# Substitutions in a minibinder against pyridoxamine 5'-phosphate oxidase

The target was an FMN-binding pyridoxamine 5'-phosphate oxidase from Actinomycetes.

Target sequence: MSSSSQTEQQQITFDEVSGLLAEARNYWICTVRPDSRPHAAPVWAVWRNGCVVFSSPDSTVKARNLETNAEATVHLESGDEVVIVDGHATRVDDEDELRALGAAFTEKYGAITGVAYDLVQARSMGMAVISVRAEVVRGWHAGAAFMANRWTLGPDGLPVAQTSVNAADLA

Starting binder: SDDDDEEIEELVKKYSPASKKIAKKLLKRIFKVIKKYGPDSPSSKYIRKMIIQMLKAELKNPNSQYLKERLIHILWLFF

Predicted starting complex, target first:
């Protein structure tokens, strides 16, 4: 067994998890089909105020799944630095919020894409803007899986509870 | 629209041979998906506007990895 000092050095913090969520280019979103079968798809997103926010055409499987079951899991790509968000999806319709989200997408992806994201226009043209409000975040480093962390988040996107657990119990 | 499709073709004509090959291959796949799901839908029109911005950015500052990433992301929208 690792010593307590070695375990403390390897345990992922919420600040690290929040940073990984903010910096990730790709996210996997997992949704539930009307027949209860799972669906997973990659998206580009921003991490903002405790929410993972993405856009897609209204007609996509992921957008339609979230109309009938708003429960979603979003996770990052790595099995070596694991971040998993369980949350509740809503559509963003407020114009001021859409403008702020468009600015956030442009800041994050604009250099790669050359796009000035206009999410007000996107919404008016059949694109859904979907915000997954994080309720539970789980994370661990692969080398410290016996010291995984689970955070319950409040409505402001900040942790209100934390449990250190074996990752096998979270997986 | 026909006007946006013409602009896309005109932009790609200006690319280097290597970038043109990448763009044509991925745009062919993108337009096949757009045609299947509604070529004249509002979201298809919005996505064409995004493609035009992406293609203009490639002309200003050529970067074949960005060109690939831009166009692959458009395909992900439909998954």
């Amino acid at each position: 067994m690792s010593s307590s000092s070695q375990t403390e050095q390897q345990q992922i913090t919420f600040d690290e998890v929040s940073g990984l969520l903010a910096e990730a280019r790709n996210y996997w979103i997992c949704t539930v089909r009307p027949d209860s079968r799972p669906h997973a798809a990659p998206v580009w997103a921003v991490w903002r105020n405790g929410c993972v926010v993405f856009s897609s055409p209204d007609s996509t499987v992921k957008a339609r799944n979230l109309e009938t079951n708003a429960e979603a899991t979003v996770h990052l790509e790595s099995g070596d630095e694991v971040v998993i968000v369980d949350g509740h999806a809503t559509r963003v319709d407020d114009e001021d919020e859409l403008r702020a989200l468009g600015a956030a997408f442009t800041e994050k992806y604009g250099a790669i894409t050359g796009v000035a994201y206009d999410l007000v226009q996107a919404r008016s043209m059949g694109m859904a803007v979907i915000s997954v409000r994080a309720e539970v975040v789980r994370g661990w480093h692969a080398g410290a899986a016996f010291m995984a962390n689970r955070w319950t988040l409040g409505p402001d996107g900040l942790p209100v509870a934390q449990t250190s657990v074996n990752a096998a119990d979270l997986a | 629209s026909d006007d946006d499709d013409e602009e896309i073709e005109e932009l790609v004509k200006k690319y280097s041979p290597a970038s043109k090959k990448i763009a044509k291959k991925l745009l062919k796949r993108i337009f096949k998906v757009i045609k299947k799901y509604g070529p004249d839908s509002p979201s298809s029109k919005y996505i064409r506007k995004m493609i035009i911005q992406m293609l203009k950015a490639e002309l200003k500052n050529p970067n074949s990895q960005y060109l690939k990433e831009r166009l692959i992301h458009i395909l992900w929208l439909f998954f």

Every structure and every effect on binding described here came from computation, not experiment.

## Tyrosine 37 to histidine, phenylalanine 79 to lysine

In the binder, Tyr37 on helix 2 had no steady target contact, and the terminal Phe79 lay against target Pro42. The candidate came out ahead in the prediction and became the parent, the design on which further substitutions were made. His37 touched target Pro57 and hydrogen-bonded to Ser59, while the Lys79 backbone bonded to target Lys62. Either new polar link may have helped.

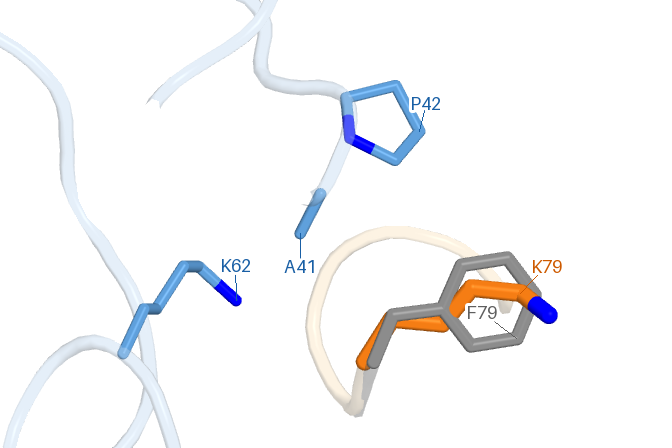
Phenylalanine 79 to lysine near target Ala41, Pro42 and Lys62, with the old side chain gray, the new one orange and the target blue. Each close-up shows one of several predicted models, with close polar atoms joined by dashes; some don't hold up in repeat predictions, and the text doesn't count them.

## Tyrosine 66 to leucine, tryptophan 76 to tyrosine

On binder helix 4, Tyr66 touched target Ile112 and Trp76 touched target Pro42. The prediction was about level, so the parent stayed. Both replacements kept those contacts, suggesting that neither required the original ring, although binder His37 lost its hydrogen bond.

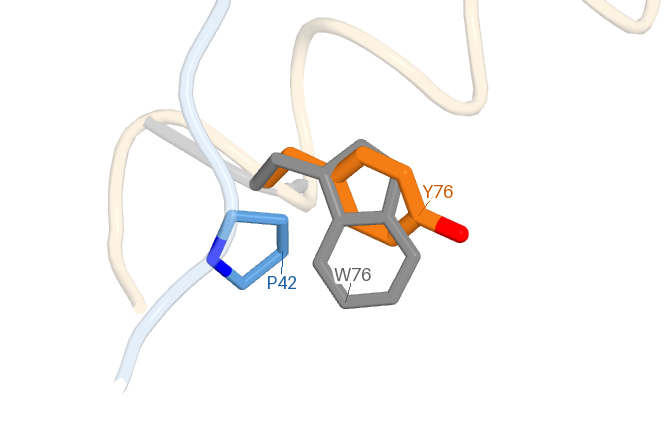
Tryptophan 76 to tyrosine beside target Pro42.

## Tyrosine 46 to alanine, leucine 77 to phenylalanine

Tyr46, on binder helix 3, nestled against target Gln121, Ala122, Met125 and Met127; the Leu77 backbone bonded to target Lys62. A large predicted loss followed, and the pair was dropped. The binder could not be placed reliably. Removing such a well-connected ring was a plausible cause, though Phe77 may have contributed.

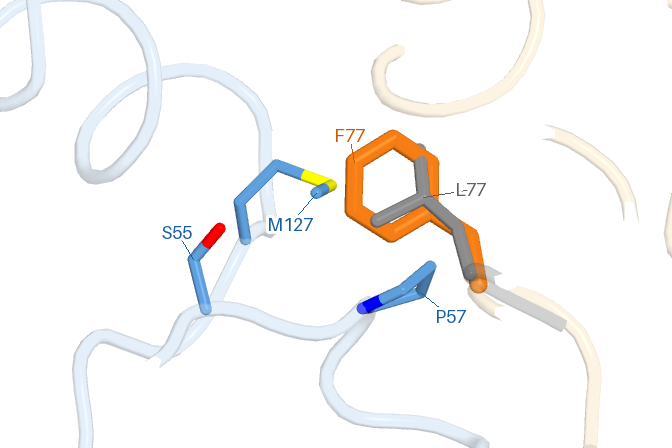
Leucine 77 to phenylalanine near target Ser55, Pro57 and Met127.

## Alanine 57 to valine, tryptophan 76 to asparagine

Binder Ala57, on helix 3, only grazed target Thr113 and Gly114, while Trp76 rested on target Pro42. These substitutions were expected to enhance affinity, and both were carried forward. Val57 packed against its two neighbors, perhaps filling space that alanine left empty. Asn76 still reached the proline. Elsewhere, binder Glu69 met target Arg25, and binder Gln53 lost its bond to the backbone of target Ala116.

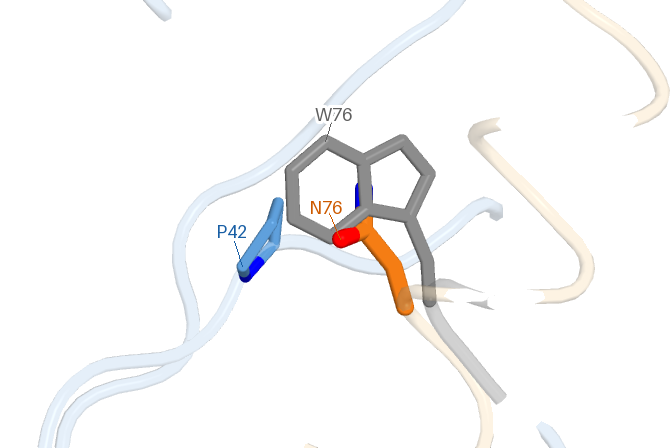
Tryptophan 76 to asparagine beside target Pro42.

## Proline 42 to methionine, glutamate 69 to aspartate

The binder's own Pro42 touched target Met125, and Glu69 formed a salt bridge with target Arg25. Predicted binding hardly moved, and the parent was retained. Met42 kept the nonpolar contact and the shorter Asp69 kept the bridge, which probably explained the tie.

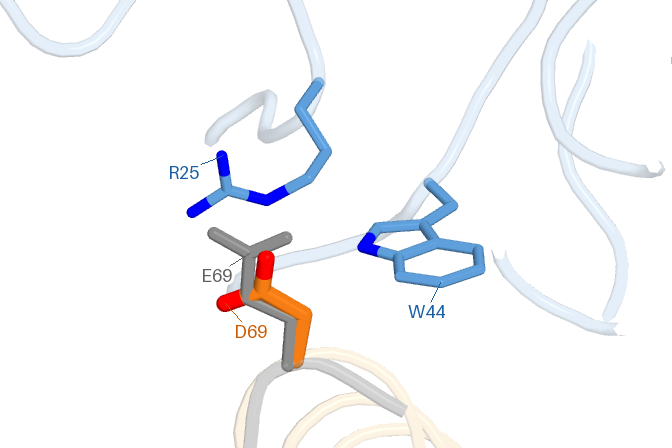
Glutamate 69 to aspartate near target Arg25 and Trp44.

## Lysine 45 to serine, leucine 77 to tryptophan

Binder Lys45 brushed target Met125, and Leu77 held target Lys62 through its backbone. This candidate came out behind in the prediction and was set aside. Ser45 remained peripheral, while Trp77 added hydrogen bonds to target Ser55 and packing against Pro57 and Met127. Binder Met50 gained target Val115 and Tyr117, but Met54 left Val115. The bulky indole may have displaced the binder, so that extra contacts brought no benefit.

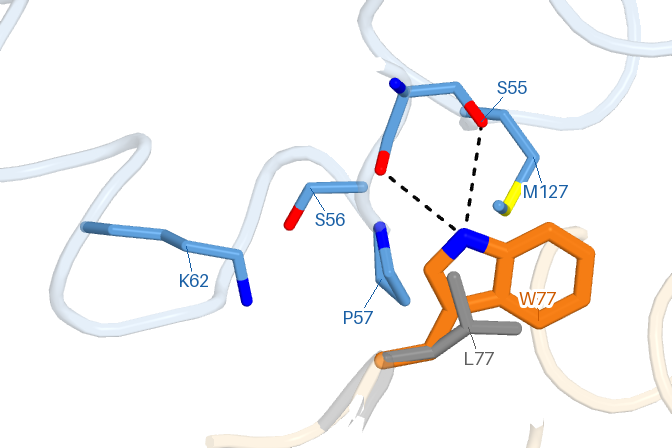
Leucine 77 to tryptophan among target Ser55, Pro57, Lys62 and Met127.

## Tyrosine 66 to serine, glutamate 69 to valine

Binder Tyr66 leaned on target Ile112, and Glu69 paired with target Arg25. With no clear predicted change, the parent stood. Ser66 made no steady contact, binder Arg70 stopped packing against Ile112, and Val69 touched Arg25 without a salt bridge. Both ring and charge seemed dispensable.

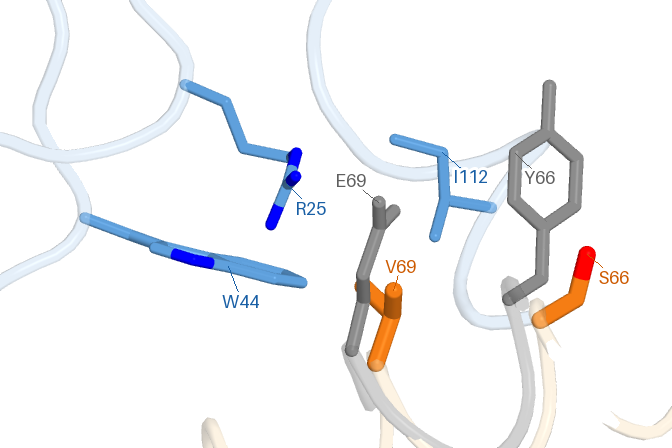
Tyrosine 66 to serine and glutamate 69 to valine near target Arg25, Trp44 and Ile112.

## Valine 57 to methionine, glutamate 69 to methionine

Binder Val57 sat against target Thr113 and Gly114, and Glu69 bridged to target Arg25. The result was a predicted gain, making this candidate the parent. Met57 kept both neighbors, and Met69 spanned Arg25 and target Ile112, which binder Arg70 no longer packed against. Binder Met50 reached target Val115, and Gln53 recovered its bond to Ala116. Long, flexible nonpolar chains may have followed this surface better, though neither substitution could be credited alone.

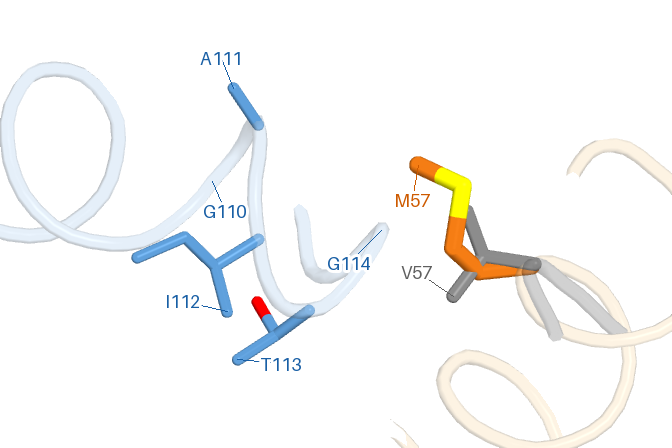
Valine 57 to methionine beside target Ile112, Thr113 and Gly114.

## Tyrosine 46 to glutamate, lysine 79 to glutamate

Binder Tyr46 covered the patch around target Met125, and the Lys79 backbone bonded to target Lys62. The pair was expected to reduce affinity sharply and was discarded. Glu46 hydrogen-bonded to target Gln121 but lost Met127, while Glu79 preserved the backbone bond. A carboxylate probably suited the largely nonpolar patch poorly.

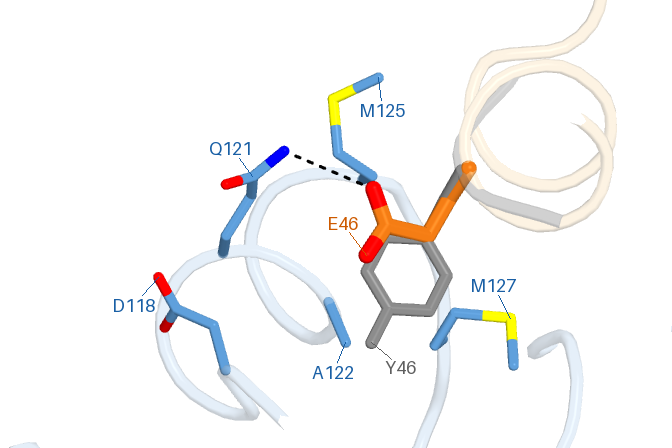
Tyrosine 46 to glutamate near target Gln121, Ala122, Met125 and Met127.

## Methionine 54 to arginine, lysine 79 to tryptophan

Met54, on binder helix 3, contacted target Thr113 and Val115; Lys79 bonded to target Lys62. The candidate fell far behind the parent in the prediction. Trp79 kept the backbone bond, but Arg54 and binder Met50 both lost Val115, and binder His37 lost both its partners. A charge beside the valine may have disrupted the packing.

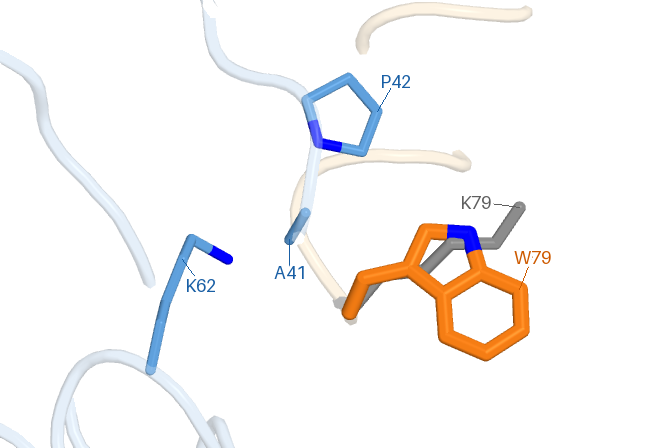
Lysine 79 to tryptophan near target Ala41, Pro42 and Lys62.

## Tyrosine 46 to serine, isoleucine 47 to phenylalanine

Binder Tyr46 and Ile47 shared target Met127, with the tyrosine also reaching Gln121, Ala122 and Met125. The predicted loss was large, and neither substitution was kept. Ser46 retained only Met125. Phe47 added target Pro57, but binder His37 and Ser43 lost it, suggesting crowding on one side and a gap on the other.

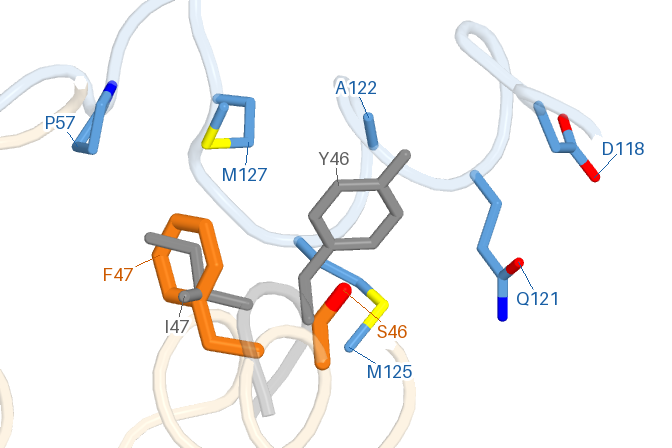
Tyrosine 46 to serine and isoleucine 47 to phenylalanine near target Pro57, Met125 and Met127.

## Isoleucine 47 to tryptophan, methionine 69 to phenylalanine

Binder Ile47 touched target Met127, and Met69 lay across target Arg25 and Ile112. In the prediction, the parent remained far ahead. Trp47 kept Met127, but Phe69 lost Ile112. Binder His37 and Ser43 again left target Pro57, hinting that a ring at position 47 was too bulky.

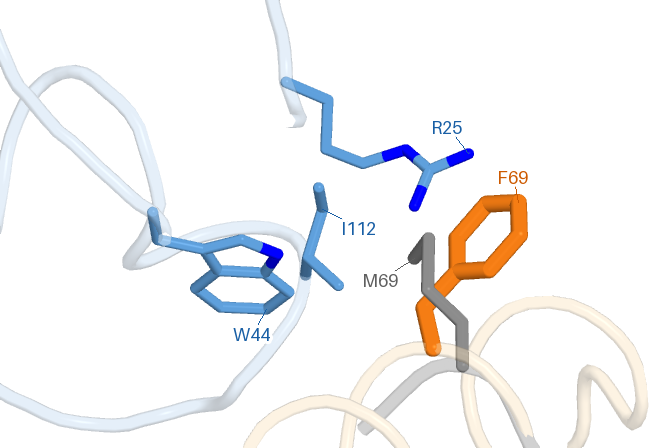
Methionine 69 to phenylalanine near target Arg25, Trp44 and Ile112.

## Tyrosine 46 to phenylalanine, asparagine 76 to lysine

Binder Tyr46 occupied the Met125 patch of the target, and Asn76 touched target Pro42. Affinity was expected to drop steeply, so the parent stayed. Both new residues kept their predecessors' contacts, and only binder His37 slipped from target Pro57. The contacts did little to explain the loss.

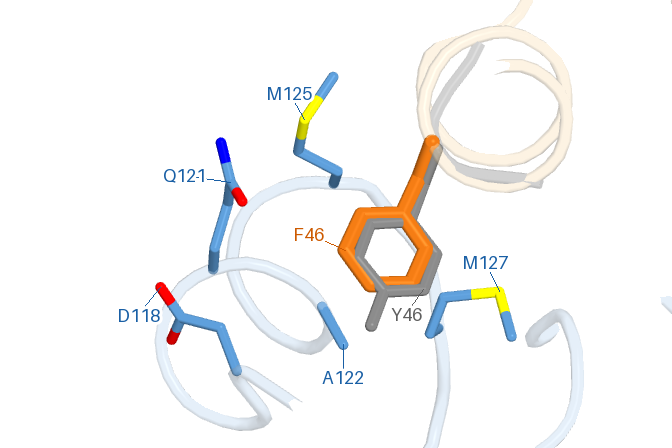
Tyrosine 46 to phenylalanine near target Gln121, Ala122, Met125 and Met127.

## Histidine 73 to arginine, phenylalanine 78 to tyrosine

On binder helix 4, His73 met target Trp44 and Phe78 met target Pro57. A large predicted loss ruled this candidate out. Both contacts survived, but binder His37 and Ser43 lost Pro57. The added hydroxyl may have crowded that region, or the arginine's charge may have been unwelcome.

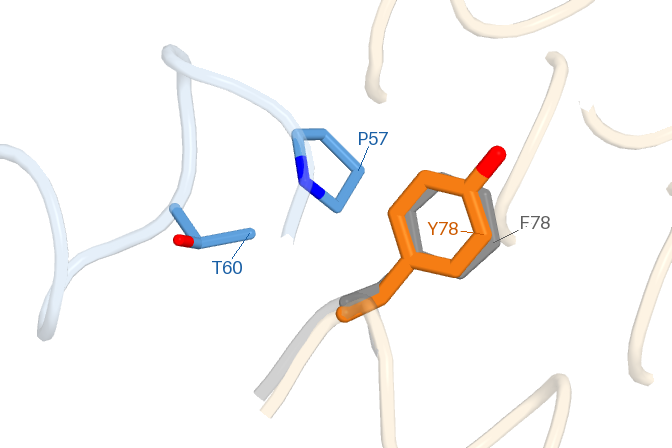
Phenylalanine 78 to tyrosine near target Pro57 and Thr60.

## Tyrosine 46 to phenylalanine, asparagine 76 to aspartate

Here too, the starting points were binder Tyr46 on the target's Met125 patch and Asn76 on its Pro42. The candidate roughly matched the parent in the prediction and did not replace it. Both positions kept their contacts, although binder Met69 lost target Ile112. Only position 76 distinguished this candidate from the earlier Phe46 one, which implicated Lys76 in that loss, possibly through repulsion from target Lys62. The hydroxyl of Tyr46 appeared optional, at least alongside Asp76.

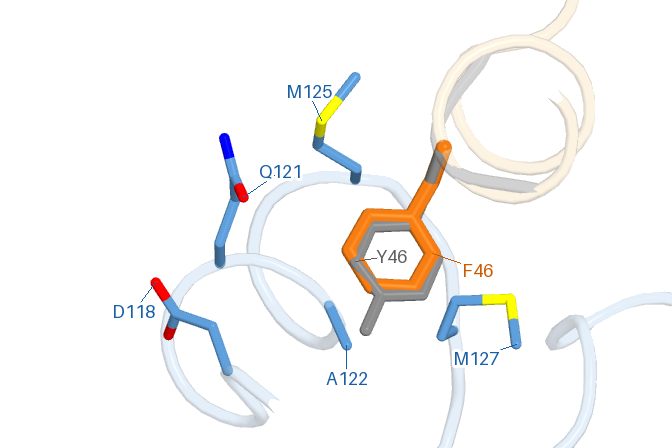
Tyrosine 46 to phenylalanine beside target Gln121, Ala122, Met125 and Met127.

## Tyrosine 46 to histidine, methionine 54 to leucine

Binder Tyr46 reached from target Gln121 to Met127, and Met54 touched target Thr113 and Val115. These substitutions were expected to reduce affinity and were not adopted. His46 lost Gln121, Leu54 and binder Met50 lost Val115, and binder Gln53 lost its hydrogen bond. The shorter side chains probably covered less of each surface.

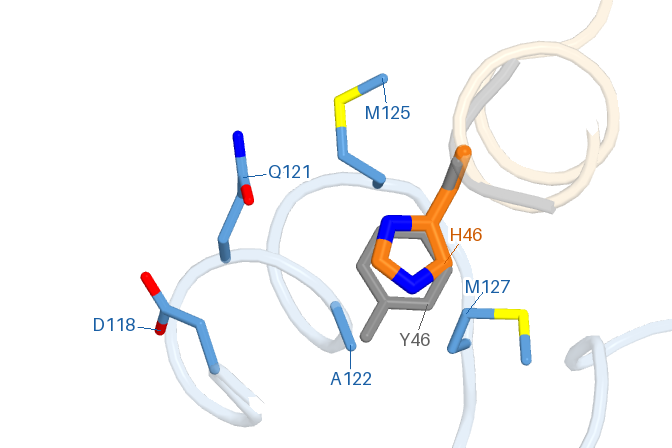
Tyrosine 46 to histidine near target Gln121, Ala122, Met125 and Met127.

## Tyrosine 46 to arginine, methionine 54 to threonine

Binder Tyr46 and Met54 lay on the target's Met125 and Val115 surfaces, respectively. The candidate finished far behind in the prediction and was rejected. No trustworthy bound arrangement emerged, perhaps because both nonpolar contacts were disturbed at once.

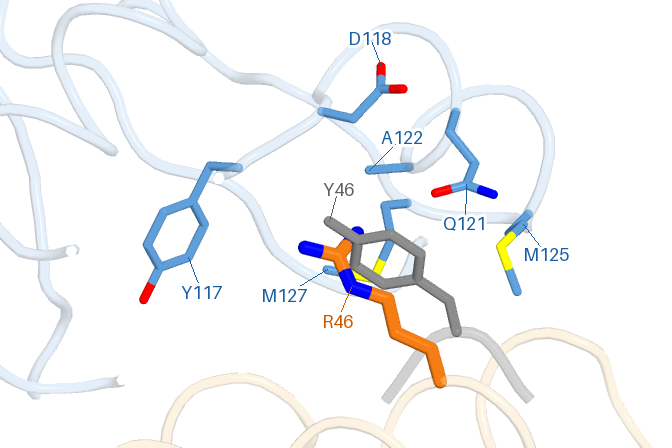
Tyrosine 46 to arginine near target Asp118, Gln121, Met125 and Met127.

## The resulting design and the target's preferences

The best design carried His37, Met57, Met69, Asn76 and Lys79. It came out far ahead of the start in the prediction, with a confidently modelled interface.

Final binder: SDDDDEEIEELVKKYSPASKKIAKKLLKRIFKVIKKHGPDSPSSKYIRKMIIQMLKMELKNPNSQYLKMRLIHILNLFK

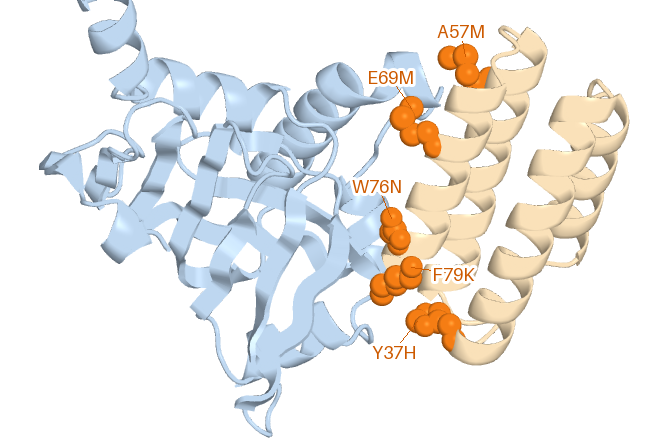
The final complex, with the target pale blue, the binder pale orange and the substituted side chains as orange spheres.

Because substitutions came in pairs, most positional preferences remained inferences. On binder helix 3, the predictions favored tyrosine or phenylalanine at 46 against target Met125 and Met127, a compact isoleucine at 47, and methionines at 54 and 57 along target Thr113 to Val115. On helix 4, they favored methionine at 69 across target Arg25 and Ile112, a small polar residue at 76, and retaining His73, Leu77 and Phe78. The favored design also had hydrogen bonds from His37 to target Ser59 and from the Leu77 and Lys79 backbones to target Lys62. Binder positions 42 and 66 tolerated change.

The predictions argued against small or charged residues at 46, shorter or charged ones at 54, large rings at 47 or 77, and lysine at 76.